# Designing a minibinder against a DUF4276 family protein

The target is a DUF4276 family protein from Methylococcaceae, possibly a single domain of it.

Target sequence: MNRNAHVFILCEDTVHYHFARKYFELLGFDTRKIRGDFNPKGRSTGSGAEFVKARYEKEVQAFRSKITYLDYILVVIIDDDTIGNAQHLKPTPLADEAILIFSPIRNIESWFCYIDTGDLDIEEPDEKGKIKDYAPHYKKGSKPTEFAKKLKAEICLKGLPNTAPSSLRQACNELARLKN

Starting binder, 71 residues: QKLSAFDYSKLRIFARYFKENYPFDIDRIDKEDFAYEFEDKYGDNPNNEDLLESAEENLDDFYEEFLKLLQ

Predicted starting complex, target first:
Amino acid sequence: MNRNAHVFILCEDTVHYHFARKYFELLGFDTRKIRGDFNPKGRSTGSGAEFVKARYEKEVQAFRSKITYLDYILVVIIDDDTIGNAQHLKPTPLADEAILIFSPIRNIESWFCYIDTGDLDIEEPDEKGKIKDYAPHYKKGSKPTEFAKKLKAEICLKGLPNTAPSSLRQACNELARLKN
Amino acid sequence: QKLSAFDYSKLRIFARYFKENYPFDIDRIDKEDFAYEFEDKYGDNPNNEDLLESAEENLDDFYEEFLKLLQ
């Protein structure tokens, strides 16, 4: 893992950004080389997924230009509600590209619930086919940097158990691609 | 009422730390983000418990002074 790489974080809101920035800091990345772009009003307006979709292709093209002369990582965070927002992101990253897509199901607060309580059912739909929204439980007083610390970067690299939520296991698998 | 001399001294150290370590976040850190970052910086040391209580109780004053120190 090249911890001297520049990191660009494209995400929906300040909660995504602070969680990811702290997590990469805990992995040993130089925070002076971490940048991000997010909708400053994404939490209050709910338009964060559209913000990411609108900017994704541009950031992929910037990544592909920058890797010709920099060590560069593109991190993309988009909550994957019942429709699968990540599936709409084009172009699809190549397997050897350090373009990491993290797609919490249903949202990043679902990850916070798992980190906080060990609840294994955060991605289970109810009888109406809806996945529970944990944002109201973690909206006020949410501390994304505390959840990044509590997750501990080393456990994601060692692998989560197969009973852990699938979207978080997939995010850890994305991070593992940086080892190469 | 403004910050005590001790609280101000800790805030000056934090502002320098933030500018040095998160240069791309200076122009967009809001009050809630400041509170998280300040607690993150000082919260692992139990000797800072009174500082953090003061920051929570006087968040507006801490944040306003922090913004001045960033300039």

The target's site includes a helical face carrying T14, Y17, H18, R21, K22 and E25, a loop and strand running from T31 to P40, and a patch between S142 and K149. Every structure and binding verdict here comes from computation rather than experiment. Each variant is built on the best design so far, the current lead, and compared with it.

## Helices 2 and 3 against the helical face

What is the verdict on D33→S: a help, a hindrance, or neither?

Prediction: A help. In binder helix 3, D33 hydrogen-bonds to target T14 and rests against H18. Serine stays against H18 and moves its hydrogen bond there, suggesting that a small, neutral donor or acceptor suits this spot. This variant becomes the current lead.

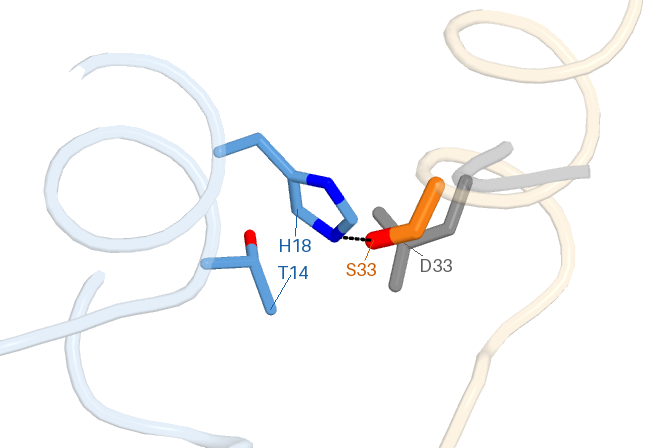
D33→S beside target T14 and H18, with the old side chain gray, the new one orange and target residues blue. The close-ups each come from a single predicted structure, whose polar contacts are dashed; the text goes by what most predictions agree on, which may be fewer bonds.

In what direction, if any, does D25→E move binding?

Prediction: Downward. D25, in binder helix 2, hydrogen-bonds to target Y17 and forms a salt bridge with R21. Glutamate keeps both, but binder Y36 loses its hold on target S142 as other contacts form. The longer side chain may shift how the binder sits.

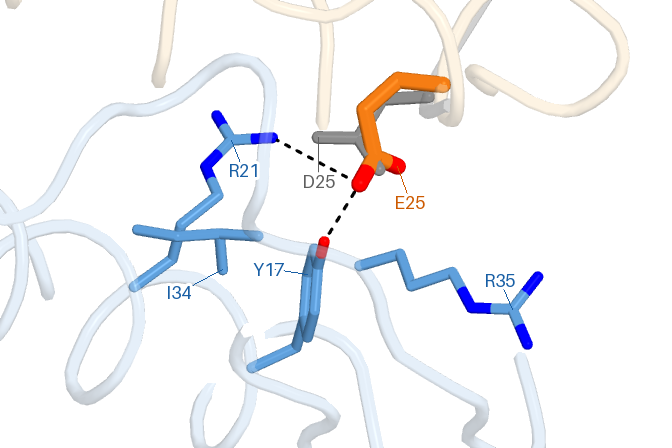
D25→E with target Y17, R21, I34 and R35.

Does the D25→W variant gain or lose affinity?

Prediction: It loses a great deal. No reliable bound arrangement emerges. Tryptophan is probably too bulky for the space beside target Y17 and R21, and it lacks the carboxylate that engages them.

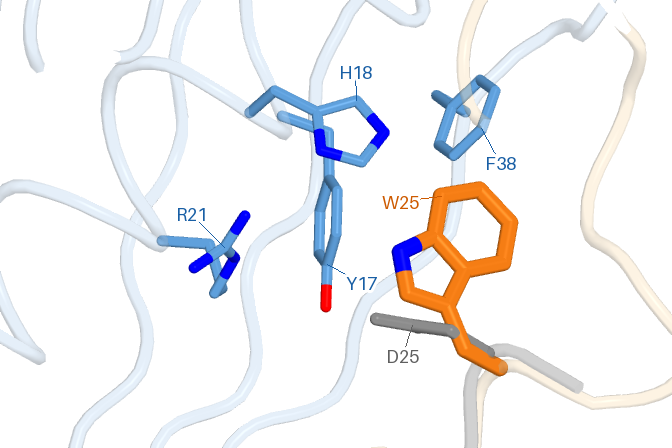
D25→W with target Y17, H18, R21 and F38.

## Around the start of helix 2

Is F24→D a gain, a loss, or a wash?

Prediction: A large loss. In the current lead, binder F24 lies against target R35. Aspartate keeps that contact and adds a salt bridge, while binder Y36 loses its hydrogen bond to the target S142 backbone. Nonpolar cover for arginine's long side chain seems to matter more here than charge pairing.

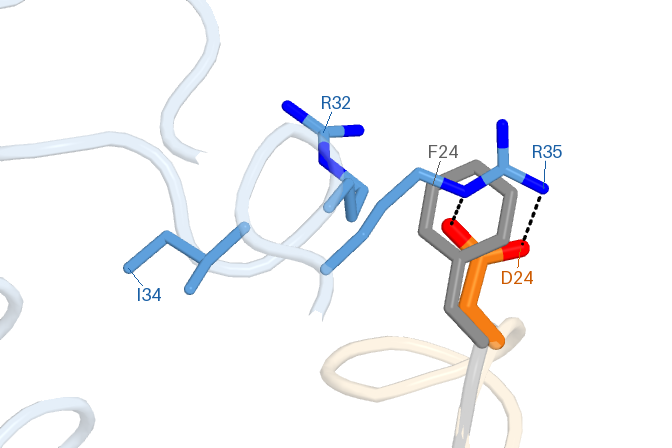
F24→D with target R32, I34 and R35.

Would ordering D25→P give a better binder?

Prediction: No, a much worse one. The complex cannot be modelled with confidence. Proline cannot reproduce aspartate's links to target Y17 and R21, and it may also distort binder helix 2.

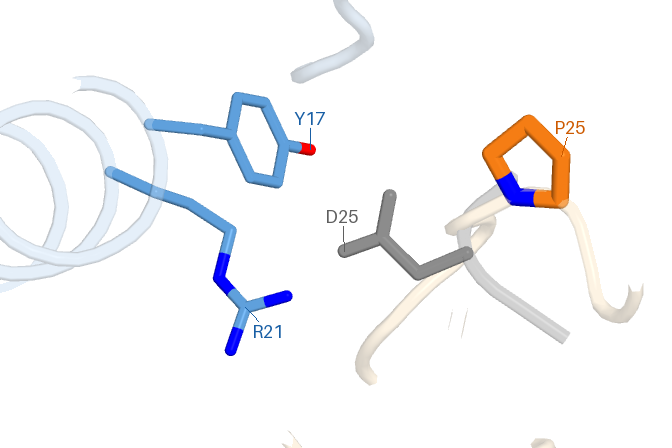
D25→P laid onto the earlier design's pose, with target Y17 and R21.

Does F24→M improve binding, or is it a liability?

Prediction: Neither; it is about neutral. Methionine keeps phenylalanine's contact with target R35 and also reaches I34, while contacts of binder R28 and Y36 reshuffle. A flexible nonpolar chain can apparently stand in for the ring. The current lead keeps F24.

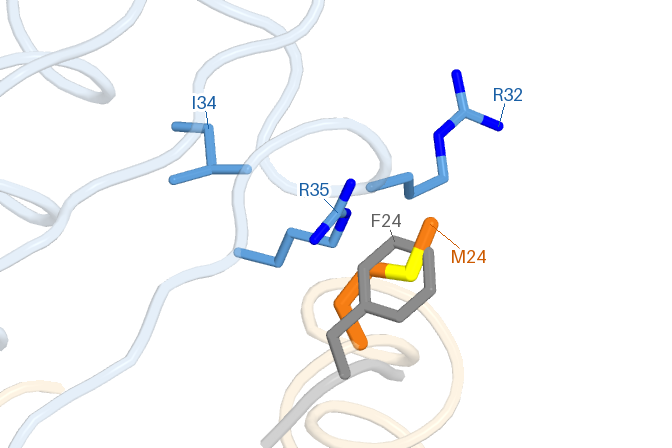
F24→M with target R32, I34 and R35.

Is Y22→D a help or a hindrance?

Prediction: A severe hindrance. From the loop before helix 2, binder Y22 leans on target R21 and T31 and hydrogen-bonds to E25. With aspartate, no dependable binding mode is found. It removes the ring and may bring a negative charge too near target E25.

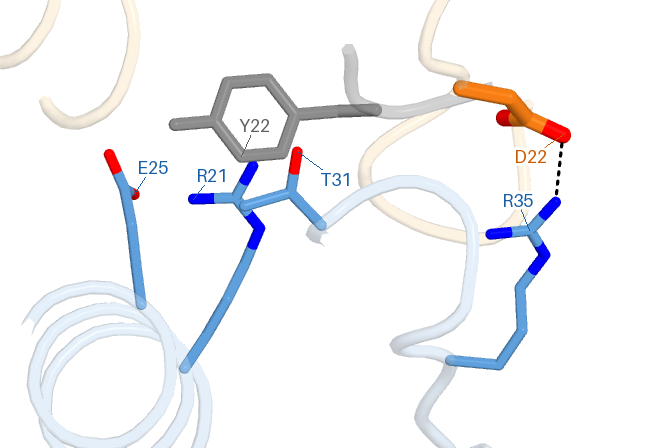
Y22→D with target R21, E25, T31 and R35.

Which way does F24→P move binding?

Prediction: Sharply downward. Proline still touches target R35 and adds R32, but binder R28 loses its backbone hydrogen bond to target G36 and its contact with F38. Binder Y36 also loses its hydrogen bond to target S142. Proline's rigid backbone may reposition helix 2.

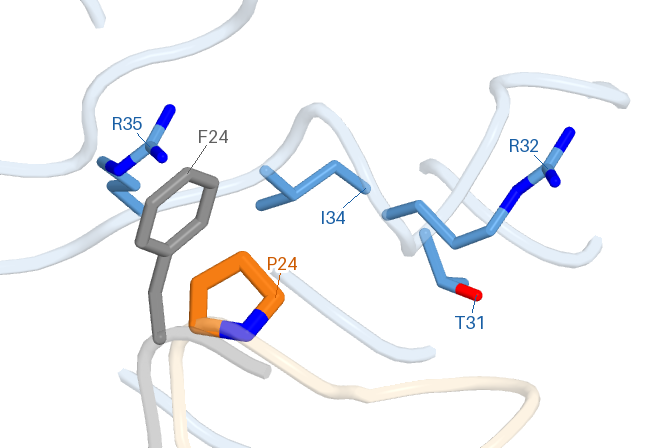
F24→P with target T31, R32, I34 and R35.

## Helix 3 and the loop before helix 2

Does S33→H gain or lose affinity?

Prediction: It loses heavily. Histidine touches target T14 and H18 but drops serine's hydrogen bond. Farther along the binder, E37, E39 and D40 lose close contact with target H18, K143 and T145, respectively, as though the ring props helix 3 away.

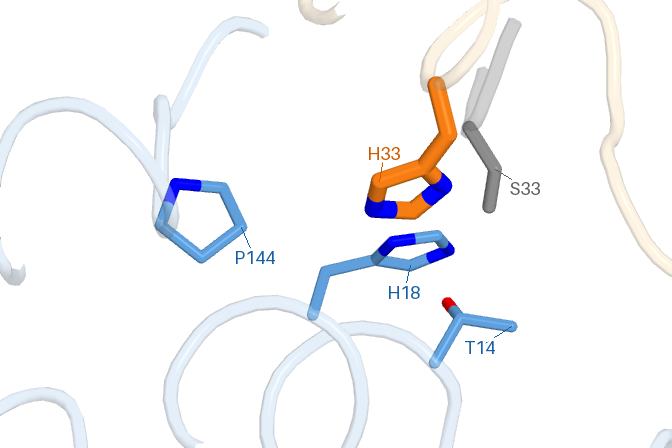
S33→H with target T14, H18 and P144.

A quick check on Y22→S: gain, loss, or wash?

Prediction: A heavy loss. The binder finds no convincing placement. Serine keeps a hydroxyl but is probably too short to reach target E25 or cover R21 and T31. Since it is uncharged, repulsion alone cannot explain the sensitivity of this position.

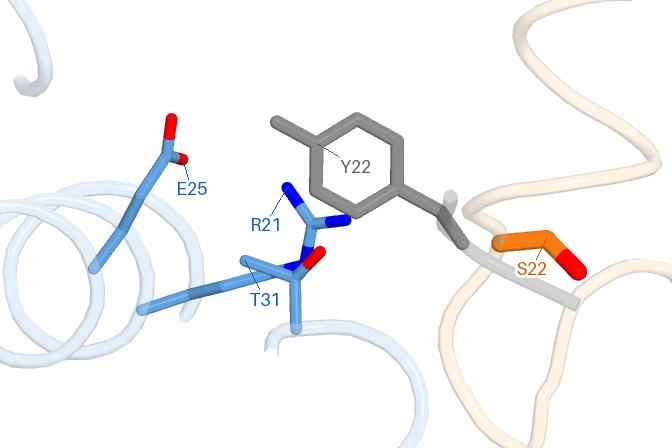
Y22→S with target R21, E25 and T31.

Would S33→Y make a better binder?

Prediction: No, a worse one. Tyrosine spreads across target Y17, H18 and R21, exchanging the hydrogen bond to H18 for one to R21. That new bond may be why it costs less than histidine, but the broader contact still does not match serine's fit.

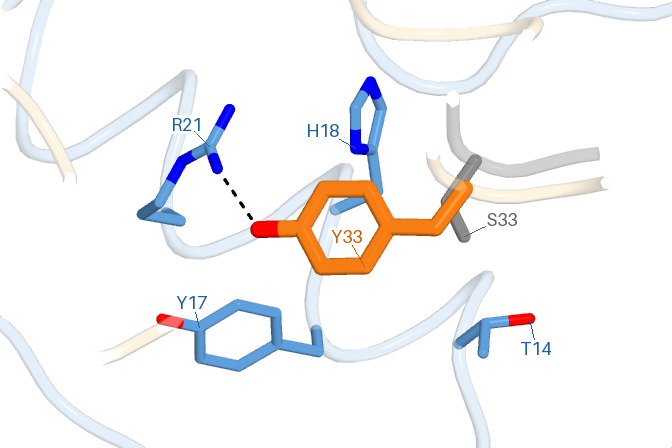
S33→Y with target T14, Y17, H18 and R21.

## Across both helices

Do F24→L and E37→F together improve binding, or are they a liability?

Prediction: They improve it. Binder L24 touches target R32, K33 and R35, where phenylalanine meets only R35. In helix 3, binder E37 has a hydrogen bond to target H18 and a salt bridge with R21; F37 gives these up and lies against both side chains. Binder D25 also loses its salt bridge with R21.

Nonpolar contact may outweigh the lost polar links, though neither substitution can be credited alone. Both enter the current lead.

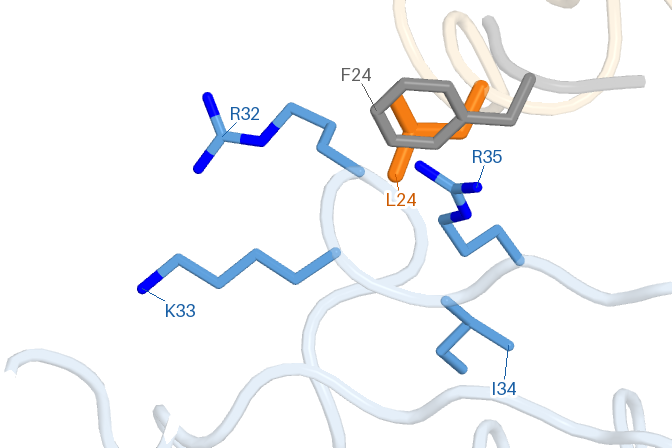
F24→L with target R32, K33, I34 and R35.

What is the verdict on D25→E in this new setting?

Prediction: A hindrance. Both acids touch and hydrogen-bond to target Y17, but with glutamate, binder L24 loses target R32 and binder R28 no longer nestles against target D37. Again, the extra length seems to unsettle contacts elsewhere.

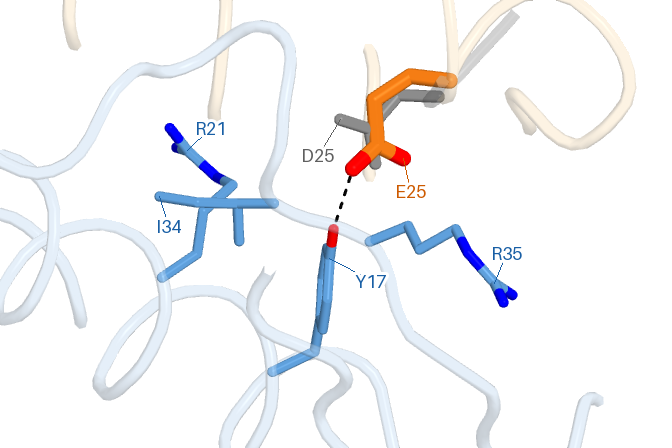
D25→E with target Y17, R21, I34 and R35.

In what direction does Y22→E move binding?

Prediction: Steeply downward. No trustworthy complex is obtained. Glutamate reaches farther than aspartate or serine, but offers no ring for target R21 and T31 and may repel target E25. All three results point to a need for tyrosine's shape and hydroxyl.

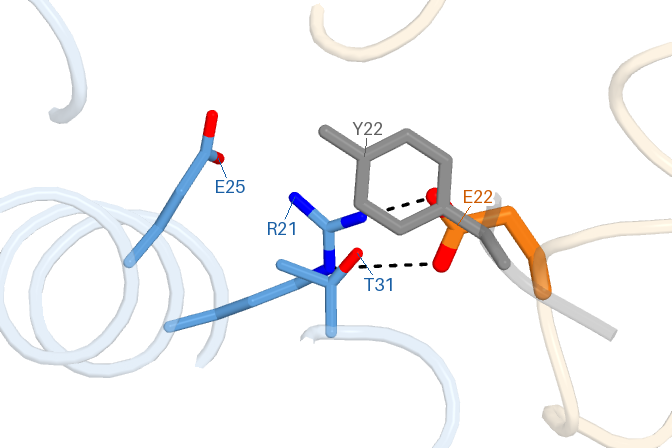
Y22→E with target R21, E25 and T31.

## Helix 3 and the target's strand

Does E39→D gain or lose affinity?

Prediction: It gains. Both acids, in binder helix 3, touch target K143 and form a salt bridge with it. Aspartate also sits near the like-charged target E146, so the contacts do not explain the improvement. D39 joins the current lead.

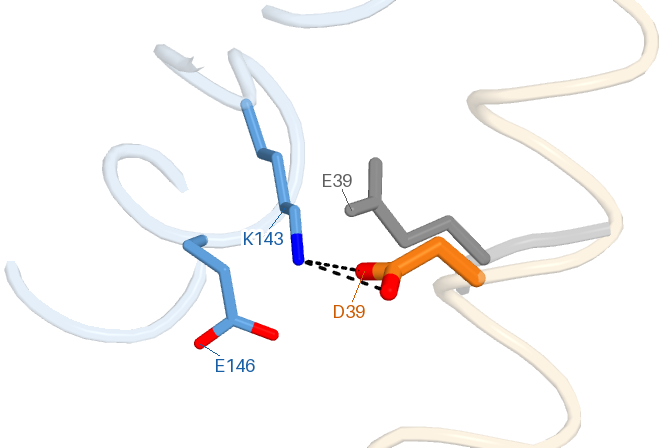
E39→D with target K143 and E146.

Are E32→M and Y36→W together a gain, a loss, or a wash?

Prediction: A loss. In binder helix 3, E32 touches target T14, whereas methionine finds no lasting partner. Tryptophan keeps Y36's contacts with target T14, H18 and P144 and adds V15 and K143. Meanwhile, binder R28 loses its hydrogen bond to the target F38 backbone. Either substitution could be responsible.

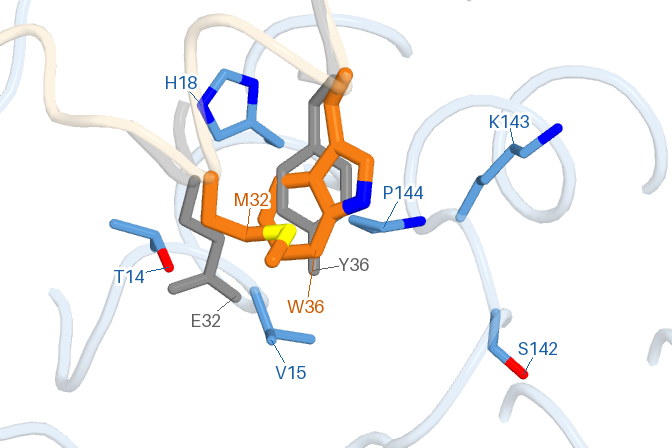
Y36→W and E32→M with target T14, V15, H18, S142, K143 and P144.

Would ordering R28→E with Y36→R give a better binder?

Prediction: No, a far worse one. The bound arrangement becomes too uncertain to interpret. Binder R28 hydrogen-bonds to the backbone of target G36 and F38 and forms a salt bridge with D37; glutamate cannot donate those bonds and would likely repel D37. Arginine at binder position 36 replaces a ring with a positive charge near an already basic surface. Their separate effects are unknown.

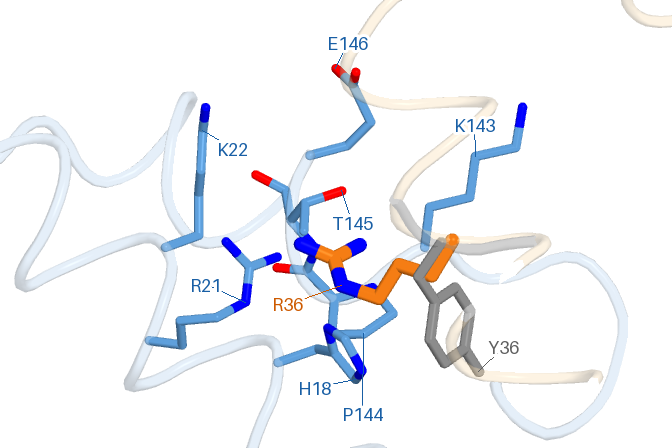
Y36→R laid onto the earlier design's pose, with target H18, R21, K22, K143, P144, T145 and E146.

Does R28→S alone improve binding, or is it a liability?

Prediction: It is a liability. Serine makes no persistent contact with the target, so the links to G36, D37 and F38 disappear. Arginine's reach and charge appear well matched to this exposed backbone and its acidic side chain.

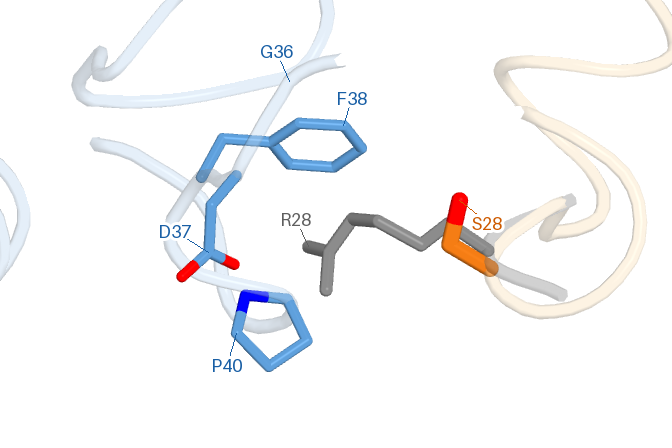
R28→S with target G36, D37, F38 and P40.

## What this target wants

The best design carries F24→L, D33→S, E37→F and E39→D. It is predicted to bind far better than the starting binder, with a confidently modelled interface.

Final sequence: QKLSAFDYSKLRIFARYFKENYPLDIDRIDKESFAYFFDDKYGDNPNNEDLLESAEENLDDFYEEFLKLLQ

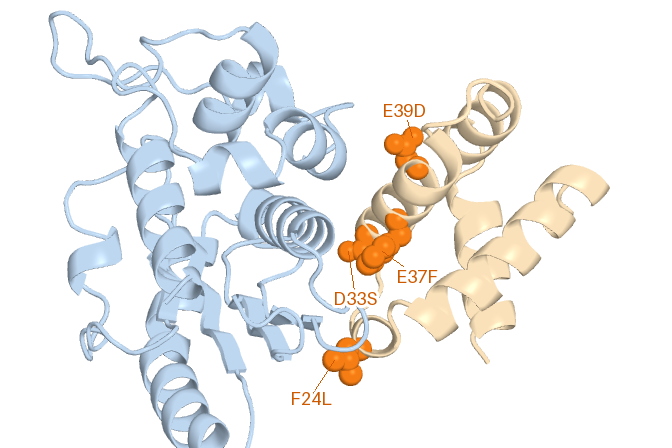
The final complex, with the target pale blue, the binder pale orange and side chains that differ from the start as orange spheres.

Around binder helix 2, the predictions favor tyrosine at 22 for target E25 and T31, a nonpolar side chain such as leucine at 24 along target R32 to R35, a short acid at 25 for target Y17, and arginine at 28 for target G36 to F38.

In binder helix 3, they favor a small serine at 33 hydrogen-bonding to target H18, and aspartate at 39 beside target K143. The best design also surrounds H18 with binder Y36 and F37, although neither is tested alone. Binder D40 and D44, never varied, pair with target lysines: D40 with K22, and both with K149.

The predictions argue against acids or serine at binder position 22, aspartate at 24, proline at 24 or 25, larger side chains at 25, loss of arginine at 28, and rings at 33. An added salt bridge or a broader contact is no guarantee of better predicted binding, especially when contacts elsewhere are lost.